# A helical minibinder against a carbohydrate-binding module

The starting design was a helical minibinder of 92 residues, modelled with its second and third helices against the loops and neighbouring strands of its target, a carbohydrate-binding module family 20 domain-containing protein from Gammaproteobacteria. All structures and binding effects here were computed rather than measured, and would need confirming by experiment.

Target sequence: ISFSCYNGYTTLGQSVYAVGSVAQLGNWAVESAVKLDPSQYPTWSATITVPAQQDVEWKCIKRDESDPTANLVWQSGSNNQFNSDNQTTTQGSF

Starting binder sequence: GNGNGNVNKAEARIAIVLLKDLIEDVRDGAFDKNKLNRTMYRAYDAVKGSRHAKKLLKAYKKFNDKYEAGEASDDDIIDFIRESIRILRDAL

Folding the sequences together gives this model.
């Protein structure tokens, strides 16, 4: 599944991560969130393998790379959602 | 991670080339702050876990505060890019 977080404006030392309802997304623990790739900054993205036949909820977060609780910023609004059988991409935005 | 000496020199050299291209972008009136940020994340990852990473963070914060305030001239941008190149060269 290709995860994208739009409008990921950060400063160096802070990164965008995906956190969510499955173990592969840290079971909502920000310290276990998946770091996304900034090669298309300010869009951050990664391909993450998730279990088949799952309804998945997740959010984009900004956090410091060295301290997972420092300067933590959650995307606002409702959780992003996708079903791993019906979709190959999923998107969130700040 | 690796203990001491975890600089990725090949990636640091690539980041230097990209930073030189960004200086030319400024001179051509085509500077893109998002392209600079993509390059700076690459540079930071190349020296992450070394003393040079902290130097990059400090230099970037000073520059970025000025840039986001709308106060950075083209010369300020070039000066920051040159400082970043110097920091990366010192890691080689």
């Amino acid at each position: 599944i290709s995860f994208s977080c739009y409008n990921g404006y950060t400063t160096l030392g802070q990164s965008v991560y995906a956190v969510g309802s499955v173990a592969q997304l840290g079971n909502w623990a920000v310290e276990s969130a998946v770091k996304l790739d900034p090669s298309q900054y300010p869009t951050w993205s990664a391909t993450i393998t998730v279990p088949a036949q799952q309804d998945v909820e997740w959010k984009c977060i900004k956090r410091d790379e060295s301290d997972p609780t420092a300067n933590l910023v959650w995307q606002s609004g409702s959780n992003n959602q996708f079903n791993s059988d019906n979709q190959t991409t999923t998107q969130g935005s700040f | 991670g690796n203990g001491n000496g975890n600089v990725n020199k090949a990636e640091a050299r690539i980041a230097i080339v990209l930073l030189k291209d960004l200086i030319e972008d400024v001179r051509d009136g085509a500077f893109d702050k998002n392209k600079l940020n993509r390059t700076m994340y690459r540079a930071y990852d190349a020296v992450k876990g070394s003393r040079h990473a902290k130097k990059l963070l400090k230099a970037y914060k000073k520059f970025n505060d000025k840039y986001e305030a709308g106060e950075a001239s083209d010369d300020d941008i070039i000066d920051f890019i040159r400082e970043s190149i110097r920091i990366l060269r010192d890691a080689l």

On helix 2, the binder's Asn34, Asn37 and Arg38 gathered around target Tyr41. The binder's own Tyr41 lay against target Leu12, Pro38, Tyr41 and Trp44, hydrogen bonding to Thr10 and the backbone of Thr11 and Gln14. Binder Met40, Tyr44, Leu57 and Tyr60 surrounded target Leu12, while binder Lys48 formed a salt bridge with target Glu65.

Every swap was made in the binder, and each variant was compared with the reference, the best design up to that point.

## 1. Positions 41, 44 and 57

With phenylalanine in place of Tyr41, tryptophan in place of Tyr44 and isoleucine in place of Leu57, predicted binding got much worse. Trp44 and Ile57 still touched target Leu12, and Trp44 also reached target Glu65. Phe41 preserved the ring's packing but, lacking a hydroxyl, lost the hydrogen bonds to target Thr10, Thr11 and Gln14. That loss was the likeliest cause, although the swap was not tested alone.

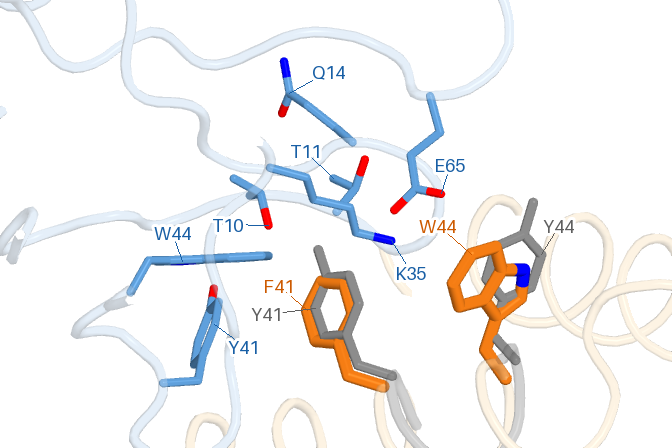
Phe41 and Trp44 near target Thr10, Thr11, Gln14 and Glu65, with old side chains gray, new ones orange and target residues blue. In every panel, a dashed line is a polar contact in that particular model; the text goes by what most predictions agree on, which may be fewer bonds.

## 2. Position 38

One change was made, tyrosine in place of Arg38, and the computed outcome was a steep decline in binding. The arginine had lain along target Ser39, Gln40 and Tyr41, hydrogen bonding to the backbone of the last. The variant could not be placed reliably, suggesting that a rigid ring could not imitate a long, flexible hydrogen-bond donor.

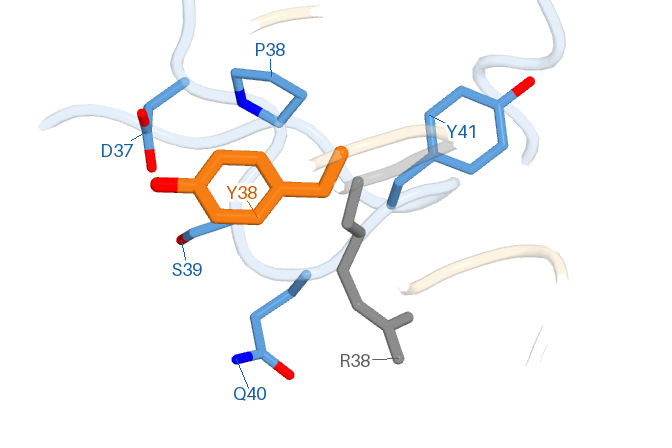
Tyrosine in place of Arg38, beside target Ser39, Gln40 and Tyr41.

## 3. Positions 41, 44, 60 and 64

The verdict on methionine in place of Tyr41, histidine in place of Tyr44, isoleucine in place of Tyr60 and leucine in place of Asn64 was far poorer predicted binding. No dependable arrangement emerged. All the replaced tyrosines had touched target Leu12, and methionine could not reproduce Tyr41's hydrogen bonds, so several losses may have compounded.

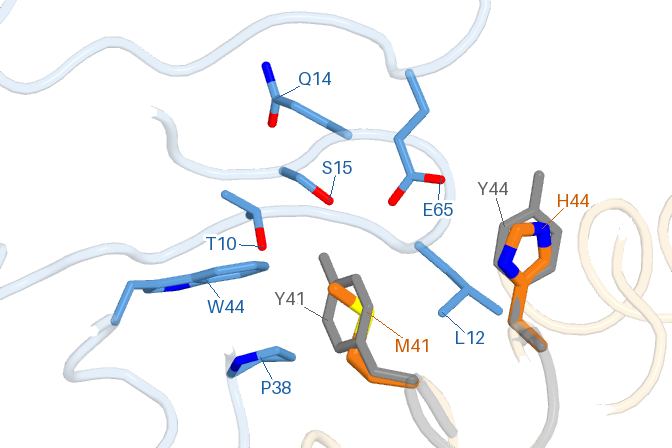
Met41 and His44 near target Thr10, Leu12 and Glu65, with the variant laid onto the earlier pose.

## 4. Positions 2, 3, 15 and 41

When serine stood in place of both Asn2 and Gly3, isoleucine in place of Ala15 and histidine in place of Tyr41, modelled binding fell sharply. Only position 41 steadily touched the target. Histidine kept the hydrogen bond to target Thr10 but lost those to the Thr11 and Gln14 backbone, along with the Pro38 contact, probably because it was too short. A new salt bridge from binder Asp45 to target Lys35 did not rescue the variant.

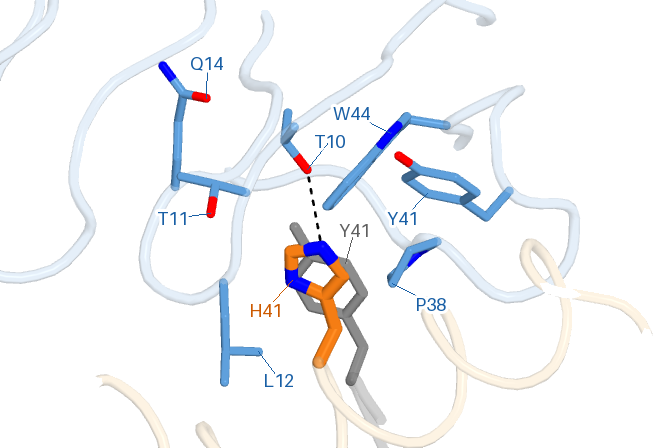
Histidine in place of Tyr41, among target Thr10, Thr11, Gln14 and Pro38.

## 5. Positions 34, 38 and 41

The binder received serine in place of Asn34, glutamine in place of Arg38 and phenylalanine in place of Tyr41. The predicted result was a large decline in binding, with the docking left uncertain. All the original residues had pressed against target Tyr41, so shortening two and stripping the hydroxyl from the third plausibly loosened that grip.

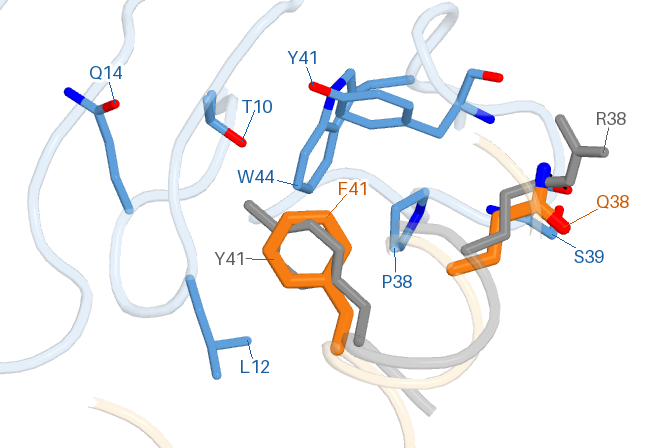
Phe41 and Gln38 near target Thr10, Gln14, Ser39 and Tyr41.

## 6. Positions 40, 45, 48 and 60

Tyrosine in place of Met40, asparagine in place of Asp45, glutamate in place of Lys48 and isoleucine in place of Tyr60 added up to much poorer computed binding. No trustworthy pose was found. The swaps at 40 and 60 reshaped the surface that had held target Leu12, while Glu48 reversed the charge that had paired with target Glu65. Either disturbance could have contributed.

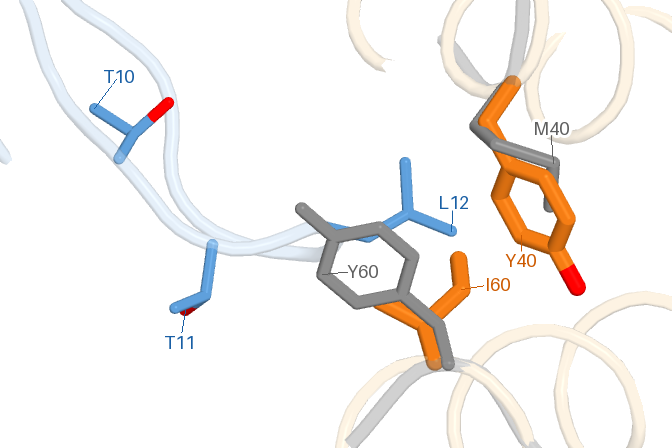
Ile60 and Tyr40 near target Thr10, Thr11 and Leu12, with the variant laid onto the earlier pose.

## 7. Positions 44, 71 and 83

With glutamate in place of Tyr44, aspartate in place of Glu71 and lysine in place of Glu83, predicted binding got better. Glu44 still touched target Leu12, presumably through its methylene groups, but brought a like charge near target Glu65. Positions 71 and 83 stayed off the interface, so the contacts did not explain the gain. All three swaps were carried forward as the new reference.

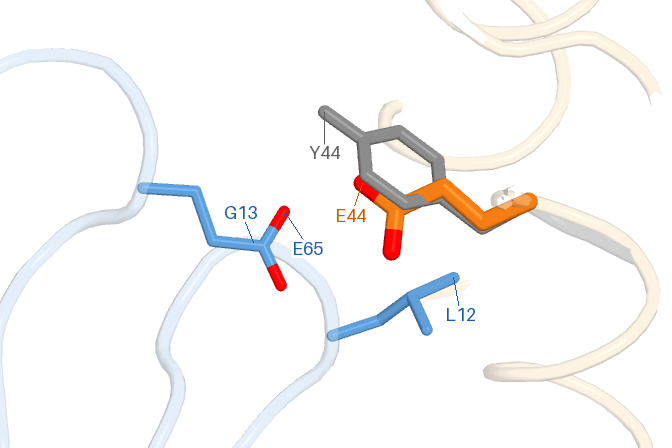
Glutamate in place of Tyr44, beside target Leu12, Gly13 and Glu65.

## 8. Positions 5, 20, 44 and 57

This variant carried serine in place of Gly5, glutamate in place of Lys20, tyrosine in place of Glu44 and lysine in place of Leu57. The modelled outcome was a severe decline in binding. The restored Tyr44 touched target Leu12 and Gly13, but binder Asn34 lost its contact with target Tyr41. Lys57 still met target Leu12, and putting a charge against that nonpolar side chain may have been costly. The other positions made no lasting contact.

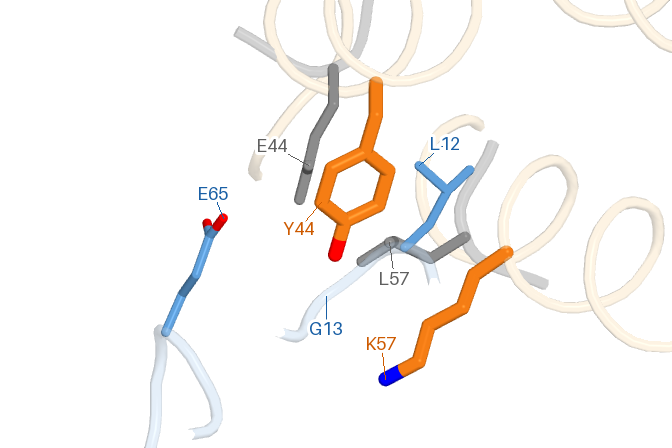
Tyr44 and Lys57 near target Leu12, Gly13 and Glu65.

## 9. Position 64

Aspartate in place of Asn64 left predicted binding essentially unaffected. Both residues, similar in size, only grazed target Thr11 from helix 3, so the added charge apparently mattered little. The reference stayed as it was.

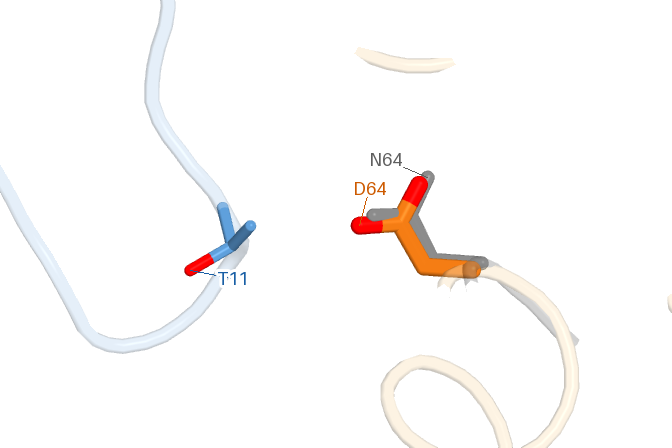
Aspartate in place of Asn64, near target Thr11.

## 10. Positions 38, 44, 48 and 57

When it came to leucine in place of Arg38, glutamine in place of Glu44, arginine in place of Lys48 and serine in place of Leu57, computed binding got far worse. The binder's placement was unresolved. Leucine's side chain could not supply arginine's hydrogen bond to the target Tyr41 backbone, and serine offered little surface for target Leu12, making these the likelier culprits.

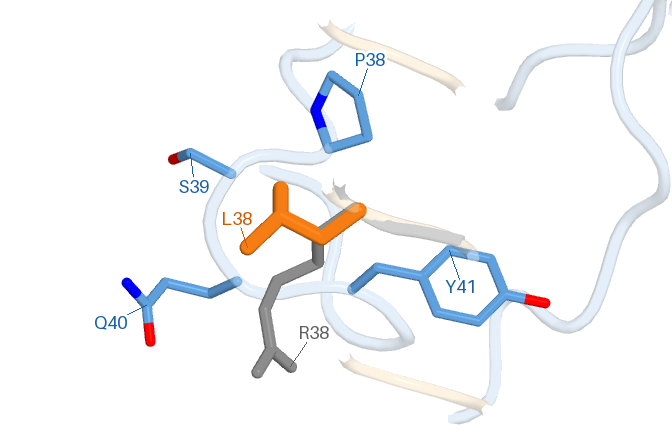
Leu38 near target Ser39, Gln40 and Tyr41, with the variant laid onto the earlier pose.

## 11. Positions 13, 63, 64 and 90

The changes were lysine in place of Arg13, tryptophan in place of Phe63, aspartate in place of Asn64 and glutamate in place of Asp90. The outcome was an improvement in predicted binding. Asp64, neutral on its own earlier, again just brushed target Thr11, and the others had no persistent target contact. An effect within the binder's fold was possible but unproven. This variant became the reference, with all four swaps.

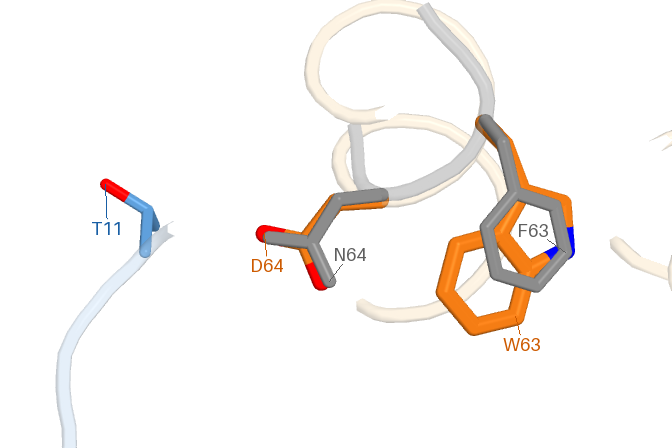
Asp64 and Trp63, shown with target Thr11.

## 12. Position 14

The net effect of glutamate in place of Ile14 was little change in modelled binding. This helix 1 position lay off the interface with either side chain. Binder Asn34 lost its contact with target Pro42, at no evident cost, and the swap was not kept.

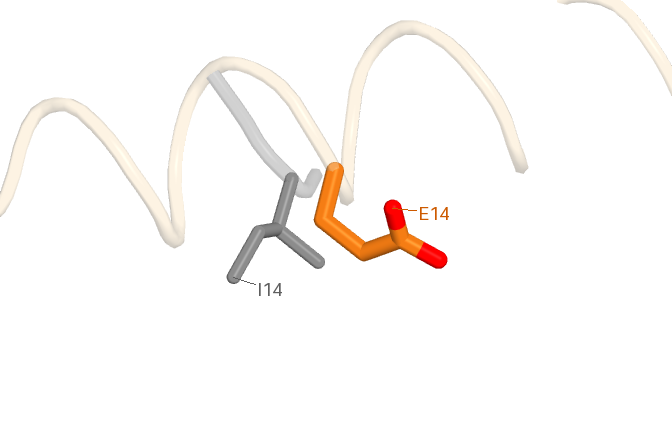
Glutamate in place of Ile14, with no target residue close enough to draw.

## 13. Position 39

With isoleucine in place of Thr39, binding was predicted to get better. Neither residue steadily touched the target, so any benefit was presumably indirect. Isoleucine suits a helix better than threonine and may have steadied helix 2 between Arg38 and Tyr41. The swap joined the reference.

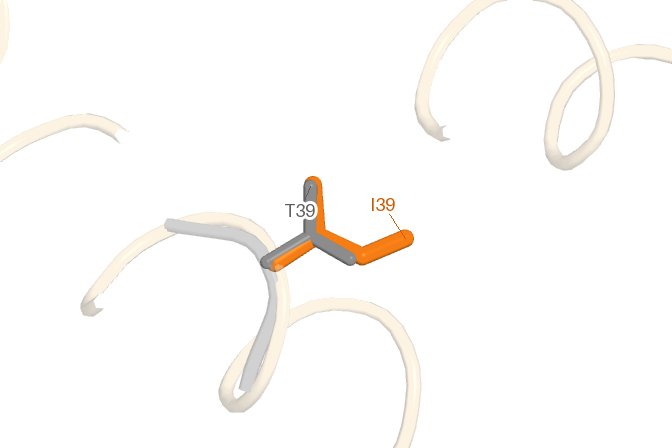
Isoleucine in place of Thr39, with no target residue close enough to draw.

## 14. Positions 2, 27 and 73

The binder was given serine in place of Asn2, lysine in place of Arg27 and aspartate in place of Ser73. The computed outcome was no appreciable change in binding. These polar exchanges, in loops and helix 1, had no regular partner on the target before or after, and were not retained.

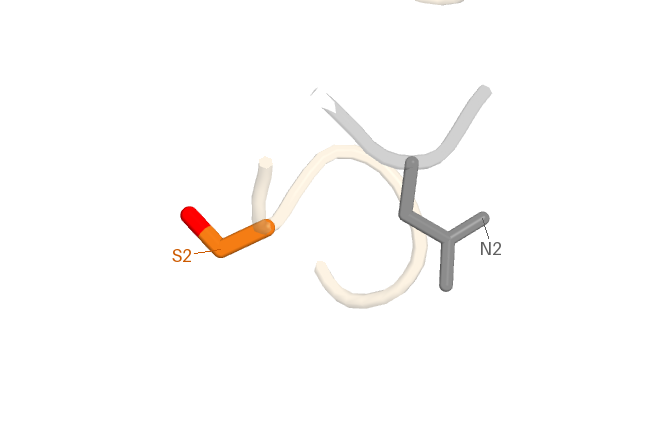
Serine in place of Asn2, with the old binder laid onto the new pose and no target residue near enough to draw.

## 15. Positions 34, 37, 41 and 57

The verdict on valine in place of Asn34, threonine in place of Asn37 and phenylalanine in place of both Tyr41 and Leu57 was much poorer predicted binding. Val34 lost touch with target Pro42, Thr37 lost the hydrogen bond to target Tyr41, and Phe41 lost those to target Thr10, Thr11 and Gln14. Most packing survived, including Phe57 against target Leu12, suggesting that nonpolar contact could not replace the polar network.

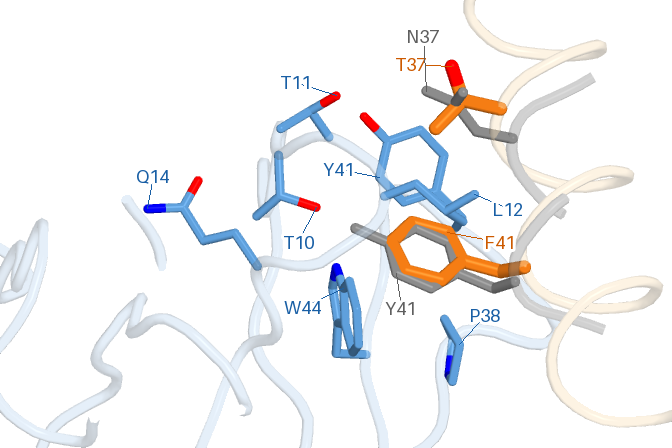
Phe41 and Thr37 near target Thr10, Thr11, Gln14 and Tyr41.

## 16. Positions 41, 57, 60 and 61

With phenylalanine in place of both Tyr41 and Leu57, lysine in place of Tyr60 and valine in place of Lys61, modelled binding got far worse. The binder adopted a different pose, in which Phe41 merely skimmed target Leu12 and positions 57 and 60 no longer held the target. Position 61 stayed out of contact. Losing the hydroxyl while remodelling the surface around target Leu12 probably undid the original fit.

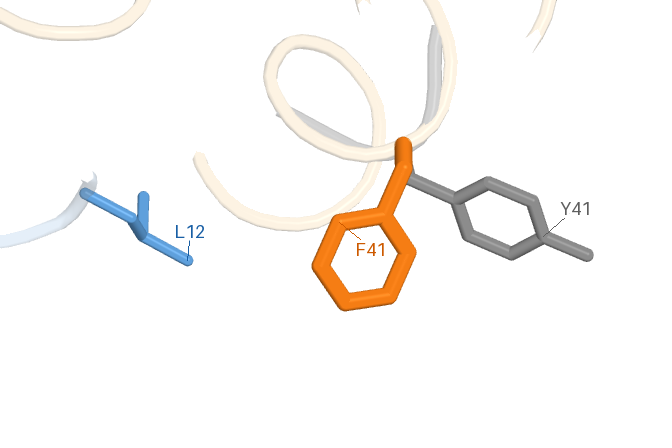
Phenylalanine in place of Tyr41 near target Leu12, with the old binder laid onto the new pose.

## What the target asked of a binder

The best design was variant 13, with a confidently modelled interface and far better predicted binding than the start. It carried Lys13, Ile39, Glu44, Trp63, Asp64, Asp71, Lys83 and Glu90.

Final binder sequence: GNGNGNVNKAEAKIAIVLLKDLIEDVRDGAFDKNKLNRIMYRAEDAVKGSRHAKKLLKAYKKWDDKYEAGDASDDDIIDFIRKSIRILREAL

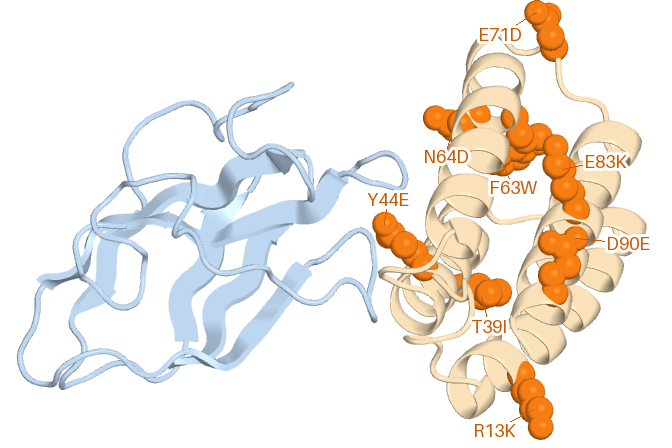
The final complex, with the target pale blue, the binder pale orange and side chains that differ from the start as orange spheres.

The predictions favored preserving the central contacts and refining the binder around them. Binder position 41 appeared to need tyrosine, with its ring against target Leu12, Pro38, Tyr41 and Trp44 and its hydroxyl reaching Thr10 and the Thr11 and Gln14 backbone. Every variant replacing it fared far worse, though always alongside other swaps. Position 38 favored arginine's reach and backbone hydrogen bond, supported by asparagines at 34 and 37 against target Tyr41.

Target Leu12 was best served by the largely nonpolar enclosure of binder Met40, Leu57 and Tyr60, with glutamate accommodated at 44. Charge pairing seemed secondary, since the final design lacked the original salt bridge to target Glu65. Away from the target, isoleucine was favored at binder position 39. The changes to avoid, on these predictions, were replacing binder Arg38, giving up the hydrogen bonds of binder Tyr41, and shrinking or charging the side chains at 57 and 60.